Researcher: The surface this nanobody covers is a helix and its neighbouring loops and strand on a bacterial AsnC family transcriptional regulator.

The target sequence is: MGSARLGHPVLDDTDQAILASLAGGKGRPTSEIAEAIALTPRATRTRLARLVGRGLVREIGTGPQDPQRRYYLADRGPA

The starting nanobody is: QVQLQESGGGLVQAGGSLRLSCAASGTIDNIVYWGWYRQAPGKERELVAGILQRGGTNYADSVKGRFTISRDNAKNTVYLQMNSLKPEDTAVYYCAVILLDWGRGPRIKLYWGQGTQVTVSS

The predicted pose of the binder on its target:
Amino acid sequence: MGSARLGHPVLDDTDQAILASLAGGKGRPTSEIAEAIALTPRATRTRLARLVGRGLVREIGTGPQDPQRRYYLADRGPA
Amino acid sequence: QVQLQESGGGLVQAGGSLRLSCAASGTIDNIVYWGWYRQAPGKERELVAGILQRGGTNYADSVKGRFTISRDNAKNTVYLQMNSLKPEDTAVYYCAVILLDWGRGPRIKLYWGQGTQVTVSS
């Protein structure tokens, strides 16, 4: 079960599109993901933060302002 | 475990059509996304088309209006109808599924088919 048995987190269309954009295996910065799903970088960061918190996406970087921060599907990316 | 079986690739002249199929079997209850990806030599694998859990579709800009993804839930199969093919569409096409596994906490699982070659001659 996810967070709650009856309340499995629903992945809306945008969340699923983010996951699809990451399936190619390379980590992507927020700007590339935002372009791929046609949202602002701010809206995209908000969604990524939730997906990371749910354990579905990994964030690799050294702080909130790291320009090298990249996102991966949780089962992918550098060790 | 999920197995994906792709079919329908081949050689076709520019302007022609092909229909790819991807049948899924195994533990497939929680698929949240079906996607077609392609990889040309020397290039990164790119998303071509996908179908969301609720049925909405998305497409790469380069294929919009020419390719159509569809799903047959009874057969656990997705299709990619490729019309007006161009030499630039030449690639190995891969089916992929993304599952959520809620067993011991939320996990993403990504499964790939073996790929089917599409070659479009000018």

Modeller: Nothing here has been made or tested, and structures and outcomes alike are computed. Numbering runs sequentially along each chain, without an antibody scheme. Edits always change the binder, and each variant builds on the best design so far, the parent.

Researcher: In the binder, Arg54 grazes target residues Val10 to Asp13, Gly103 has no steady partner, and Pro106 brushes target Arg54 to Leu56. Is it a worse binder after R54G+G103D+P106I?

Modeller: Yes, it is predicted to bind worse. The variant has no reliable pose, so contacts cannot tell us which edit is responsible.

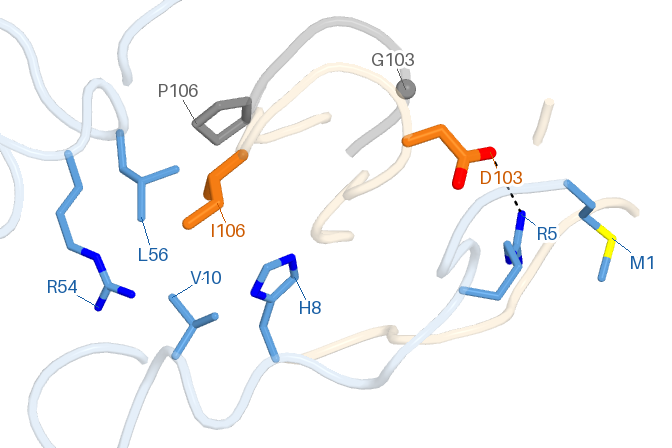
P106I and G103D near target His8, Val10, Arg54 and Leu56, with old side chains gray, new ones orange and target residues blue. Here and below, any dashes link polar atoms that lie close in one sampled model; a bond that most other predictions lack is treated as absent in the text.

Researcher: Should I worry about Q53L+N58Y+L100F? The binder's Gln53 backbone hydrogen-bonds to target Gln16, its Asn58 makes no lasting contact, and its Leu100 rests against target Leu11 and Leu56.

Modeller: Yes, binding is predicted to worsen. The binder's placement becomes uncertain. Phenylalanine might crowd the target's leucines, but that is a guess.

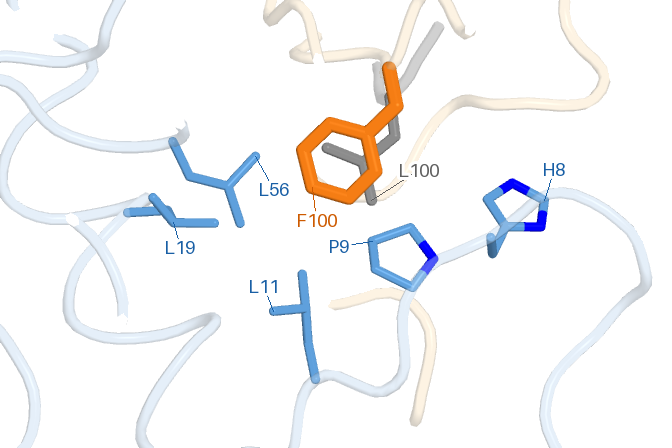
L100F with target Leu11, Leu19 and Leu56.

Researcher: Characterise L52E+I98V+L100V. Binder Leu52 lies against target Asp13 and Gln16, while binder Ile98 and Leu100 together cover target Leu11, Leu19 and Leu56.

Modeller: Very unfavourable: predicted binding suffers greatly, and no dependable pose emerges. Glutamate may repel target Asp13, and the shorter valines may leave the leucines poorly covered.

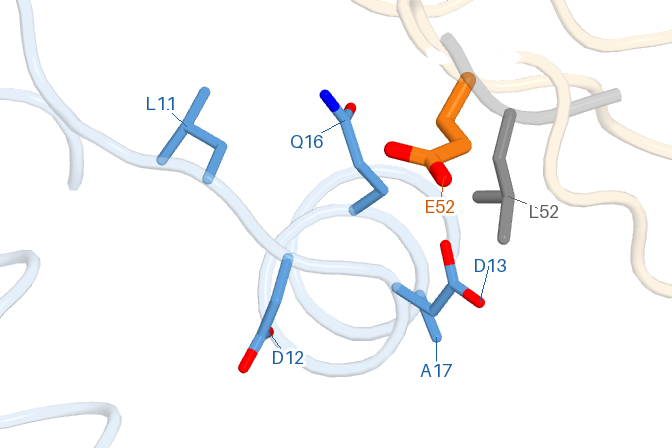
L52E with target Asp12, Asp13, Gln16 and Ala17.

Researcher: Binder Val32 in CDR1 only skims target Leu11 and Gln16, and Ile108 in CDR3 meets target Leu19, Leu56 and Leu73. Is V32I+I108V an improvement?

Modeller: Yes, a large predicted improvement, and it becomes the parent. The new Ile32 reaches target Gln16 and Leu19, while Val108 sits against target Leu56 and Leu73 to Asp75. Binder Gln53 gains a hydrogen bond to target Gln16, and binder Arg54 a salt bridge to target Asp13, though binder Tyr37 loses its contacts. Adding a carbon at one site and removing one at the other may seat the binder better, but neither edit is isolated.

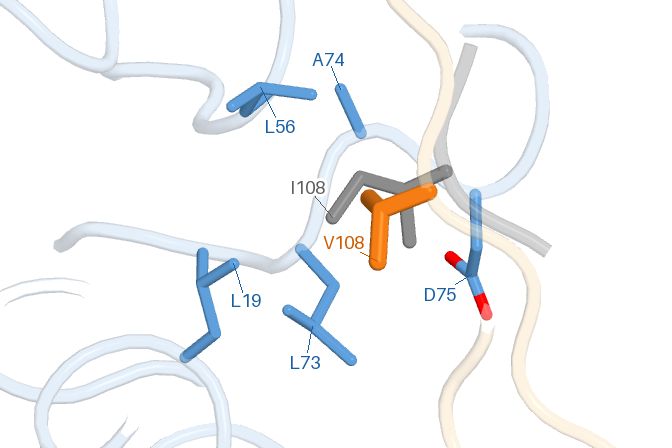
I108V with target Leu19, Leu56, Leu73, Ala74 and Asp75.

Researcher: Binder Leu52 now touches target Gln16 and Ala17, and binder Pro106 has no stable contact. Does L52R+P106S make a worse binder?

Modeller: Yes, far worse in the prediction. The new Arg52 forms a salt bridge with target Asp13, but binder Arg54 loses its own, and Ser106 merely brushes target Ala74 and Asp75. The arginines may compete for one carboxylate, so a hydrophobic side chain is given up for no extra bridge.

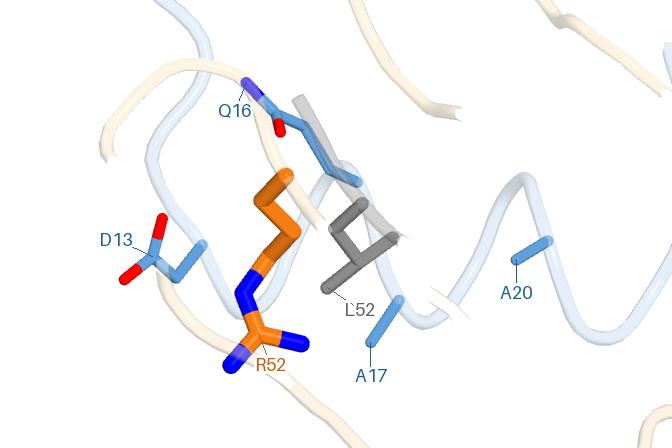
L52R with target Asp13, Gln16, Ala17 and Ala20.

Researcher: Might Y33W+P106I+R107Y wreck binding? Binder Tyr33 rests on target Ala20, binder Pro106 is unengaged, and binder Arg107 grazes target Leu56.

Modeller: Binding is predicted to worsen. Yet Trp33 covers target Ala20 and Ala23, Ile106 meets target Pro9 and Leu56, and Tyr107 lies along target Arg76 to Pro78. Binder Val108 also gains a backbone hydrogen bond with target Arg76. These added contacts do not explain the loss.

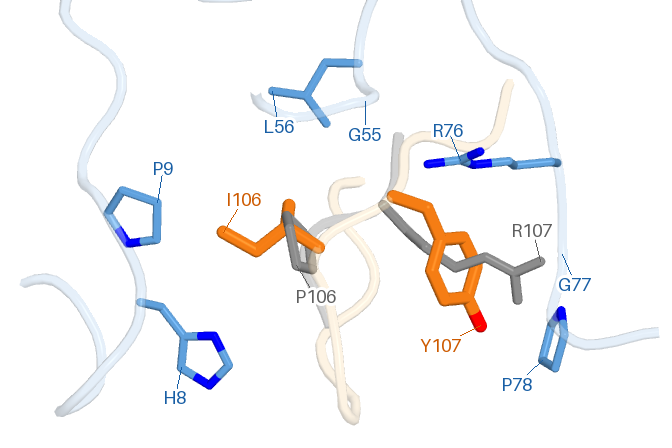
P106I and R107Y with target Pro9, Leu56, Arg76, Gly77 and Pro78.

Researcher: What is the effect of W102V alone? This CDR3 tryptophan leans on target His8.

Modeller: Neutral: predicted binding is about the same, and the parent stays. The valine finds no steady partner, and binder Val108 leaves target Ala74. The large ring apparently contributes little overall.

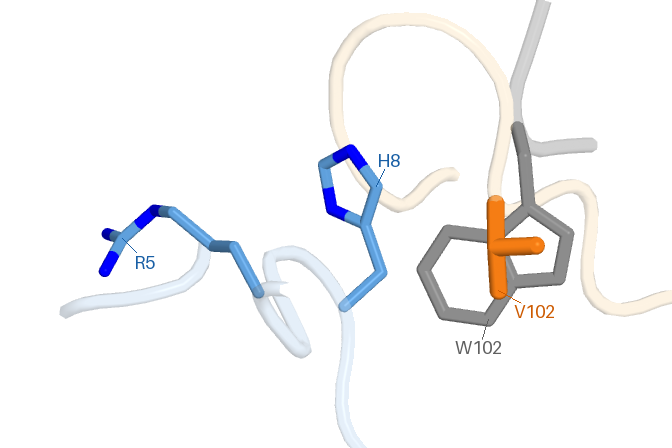
W102V with target Arg5 and His8.

Researcher: Does G105E+P106I+R107Y improve on the parent? Binder Gly105 and Pro106 hold no steady contact, and Arg107 only skims target Leu56.

Modeller: Yes, it is a predicted improvement and the new parent. Ile106 meets target Leu56 and Tyr107 lies against target Arg76, while binder Glu105 stays unengaged. Binder Val108 loses target Leu56 and Ala74 but forms a backbone-to-backbone hydrogen bond with target Arg76, which plausibly helps secure CDR3. The same two edits at 106 and 107 lost ground alongside Y33W, which casts suspicion on that tryptophan, although G105E could also be helping here.

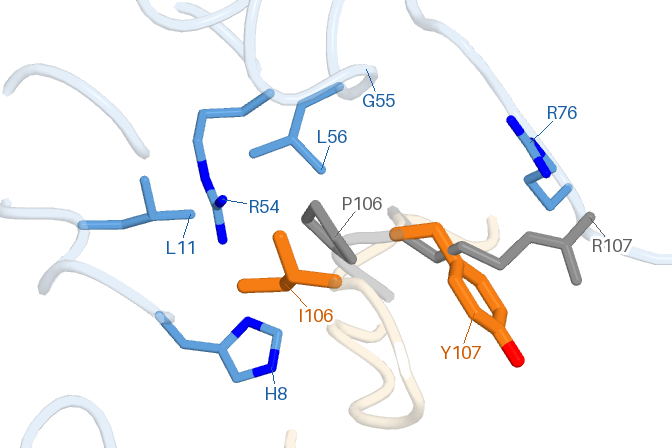
P106I and R107Y with target Gly55, Leu56 and Arg76.

Researcher: On the binder, Tyr33 covers target Ala20, Gly103 brushes target His8, and Tyr111 touches target Pro78. Is binding weaker after Y33S+G103N+Y111L?

Modeller: Yes, it is predicted to be weaker. Ser33 hardly reaches target Ala20, Asn103 grazes target Ala4 and Leu6, and Leu111 keeps the proline contact. Binder Tyr37 regains its contacts, but binder Ile98 loses target Leu73. Removing the ring over the alanine is one plausible cost.

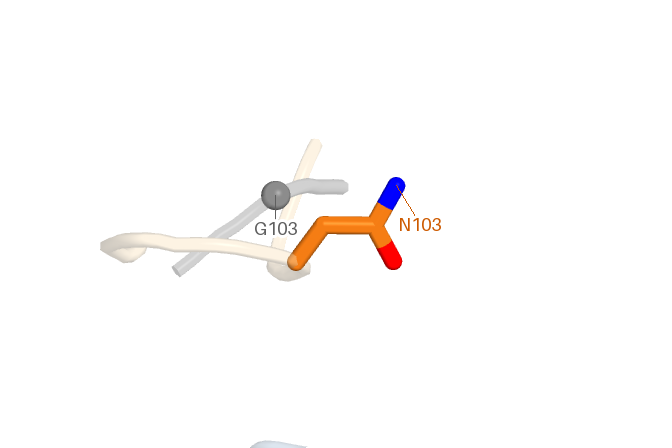
G103N, with no target residue near enough to draw.

Researcher: Should K109R+L110N concern me? Binder Lys109 lies along target Arg76 and Gly77. Binder Leu110 nestles among target Ala23, Leu73 and Asp75, with a backbone hydrogen bond to that aspartate.

Modeller: Yes, binding is expected to worsen sharply. Arg109 adds a hydrogen bond to the target's Gly77 backbone. Asn110 keeps its backbone bond and target Leu73, but no longer packs against target Ala23 or Asp75. A polar amide probably suits this largely nonpolar patch poorly.

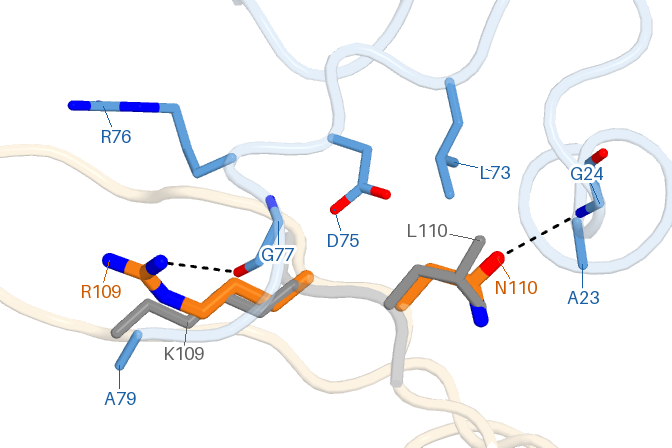
L110N and K109R with target Ala23, Leu73, Asp75, Arg76 and Gly77.

Researcher: How would you characterise G56S? This CDR2 glycine has no lasting contact with the target.

Modeller: Neutral: modelled binding is essentially unaltered, so the parent stays. Serine finds no partner either, which probably explains the tolerance.

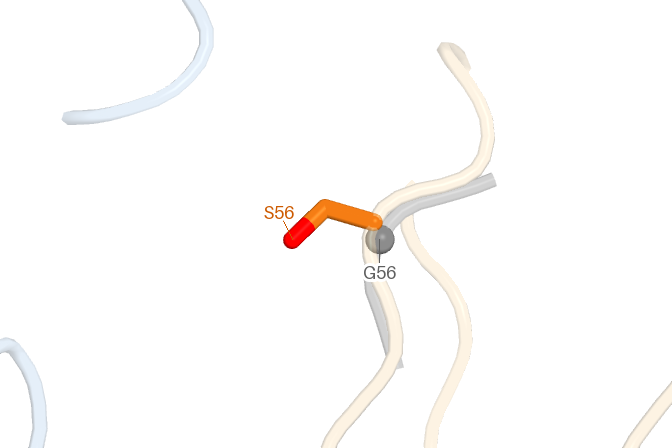
G56S, with no target residue close enough to show.

Researcher: Binder Arg104 grazes target His8, and binder Ile106 sits on target Leu56. Is R104T+I106F a step forward?

Modeller: No, it is predicted to be on par and is not kept. Thr104 has no steady contact, and Phe106 moves to target Asp75, Arg76 and Gly77. Binder Trp102 and Val108 take over target Leu56, while target Arg76 loses both binder Tyr107 and its backbone bond to binder Val108. The gains and losses seem to cancel.

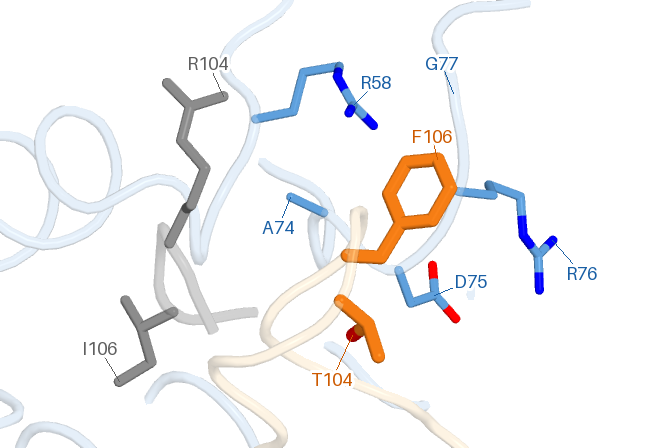
I106F and R104T, with the old binder laid onto the new pose, near target Asp75, Arg76 and Gly77.

Researcher: Is the binder worse after W102F+K109M+L110F? Its Trp102 touches target His8, its Lys109 target Arg76 and Gly77, and its Leu110 target Ala23, Leu73 and Asp75.

Modeller: Yes, computed binding is much worse. Phe102 keeps the histidine, but Met109 only skims the target loop. Phe110 reaches target Gly24 while losing target Asp75, hydrogen bond included. The ring may be too bulky to let the backbone settle, though both variants that replace binder Leu110 also replace Lys109, so their roles cannot be separated.

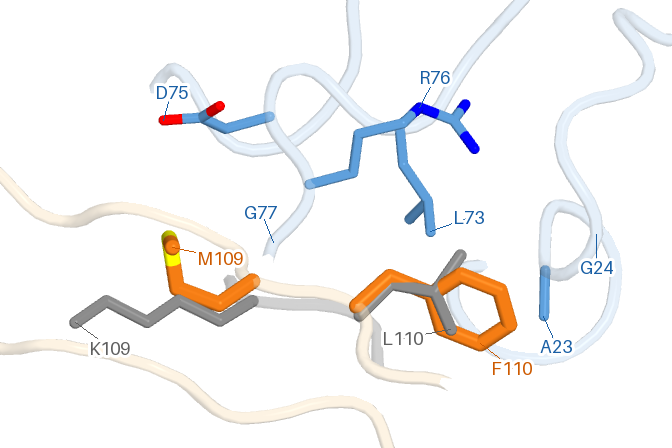
L110F and K109M with target Ala23, Gly24, Leu73, Asp75 and Arg76.

Researcher: Is L52E+L100E+R104M cause for worry? In the binder, Leu52 covers target Gln16 and Ala17, Leu100 meets target Leu11, and Arg104 brushes target His8.

Modeller: Yes, predicted binding falls steeply, with no trustworthy pose to inspect. Placing carboxylates against nonpolar surface and near target Asp13 is probably costly. Both variants carrying L52E fare very badly, though it never appears alone.

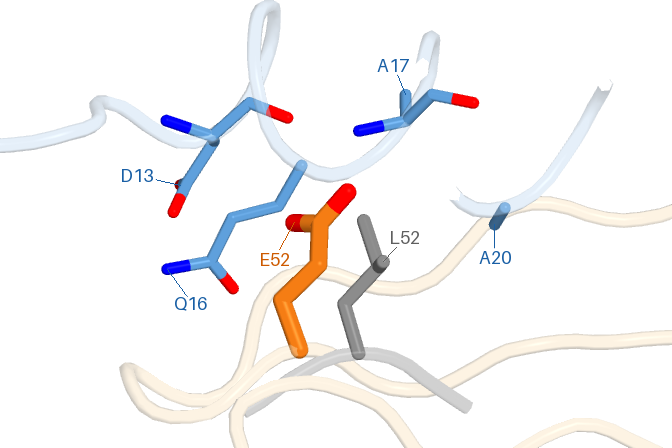
L52E with target Asp13, Gln16, Ala17 and Ala20.

Researcher: Describe the effect of Y33Q+I98L+K109I. The binder's Tyr33 rests on target Ala20, its Ile98 spans target Leu19 and Leu73, and its Lys109 follows target Arg76 and Gly77.

Modeller: Strongly unfavourable for predicted binding. Gln33 keeps the alanine and Ile109 touches target Arg76 and Pro78, but binder Leu98 and Leu110 both lack contact with target Leu73. The hydrogen bonds to target Gln16 and Asp75 go too. Altered side-chain branching may disturb the fit across the interface.

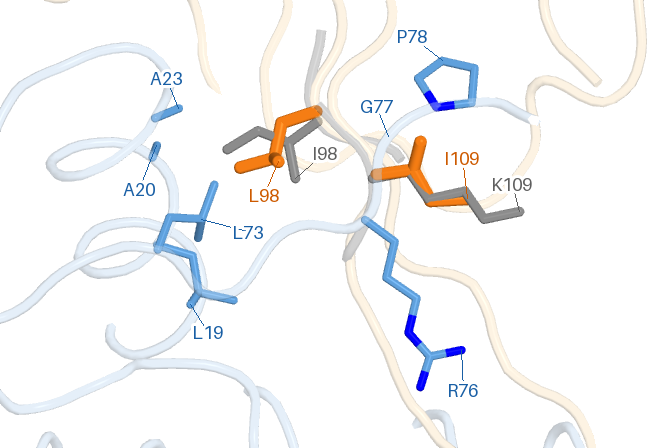
I98L and K109I with target Leu19, Leu73, Arg76 and Pro78.

Researcher: Binder Trp102 still leans on target His8. Is W102V an improvement over the present parent?

Modeller: Yes, predicted binding improves, and the edit is kept. Val102 now sits against target Val10. The same edit was neutral before G105E+P106I+R107Y, so the altered CDR3 probably positions the small side chain where it can pack.

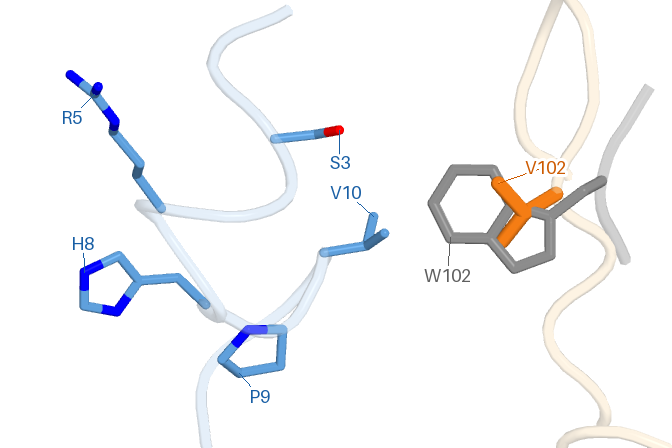
W102V with target His8, Pro9 and Val10.

Researcher: Which design comes out best overall?

Modeller: That variant, carrying V32I+W102V+G105E+P106I+R107Y+I108V. It is predicted to bind far better than the start, with a confidently modelled interface.

Its sequence is: QVQLQESGGGLVQAGGSLRLSCAASGTIDNIIYWGWYRQAPGKERELVAGILQRGGTNYADSVKGRFTISRDNAKNTVYLQMNSLKPEDTAVYYCAVILLDVGREIYVKLYWGQGTQVTVSS

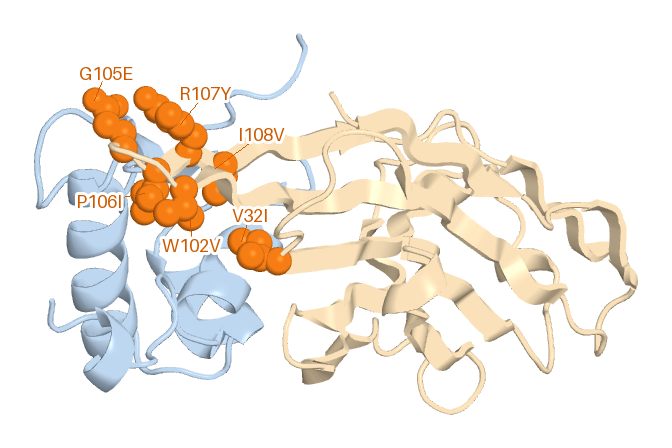
The whole final complex, with the target pale blue, the binder pale orange and side chains that differ from the start as orange spheres.

Researcher: What does this target want from a binder?

Modeller: Along the target helix, the predictions favour binder Ile32, Leu52 and Gln53 around target Gln16, a tyrosine at 33 over target Ala20, and an arginine at 54 paired with target Asp13.

In CDR3 they favour closely fitting aliphatic side chains. Binder Ile98, Val108 and Leu110 gather around target Leu73, while binder Leu100, Val102 and Ile106 cover target Val10, Leu11 and Leu56 between them. Binder Tyr107 and Lys109 lie against target Arg76, and backbone hydrogen bonds from binder positions 108 and 110 hold that target loop.

They argue against charge at binder position 52, glutamate at 100, polar or aromatic replacements at 110, and exchanging Tyr33 or Lys109, though all these warnings rest on combined edits. Extra contacts alone do not ensure better predicted binding, and a neutral edit can become useful once its neighbours change.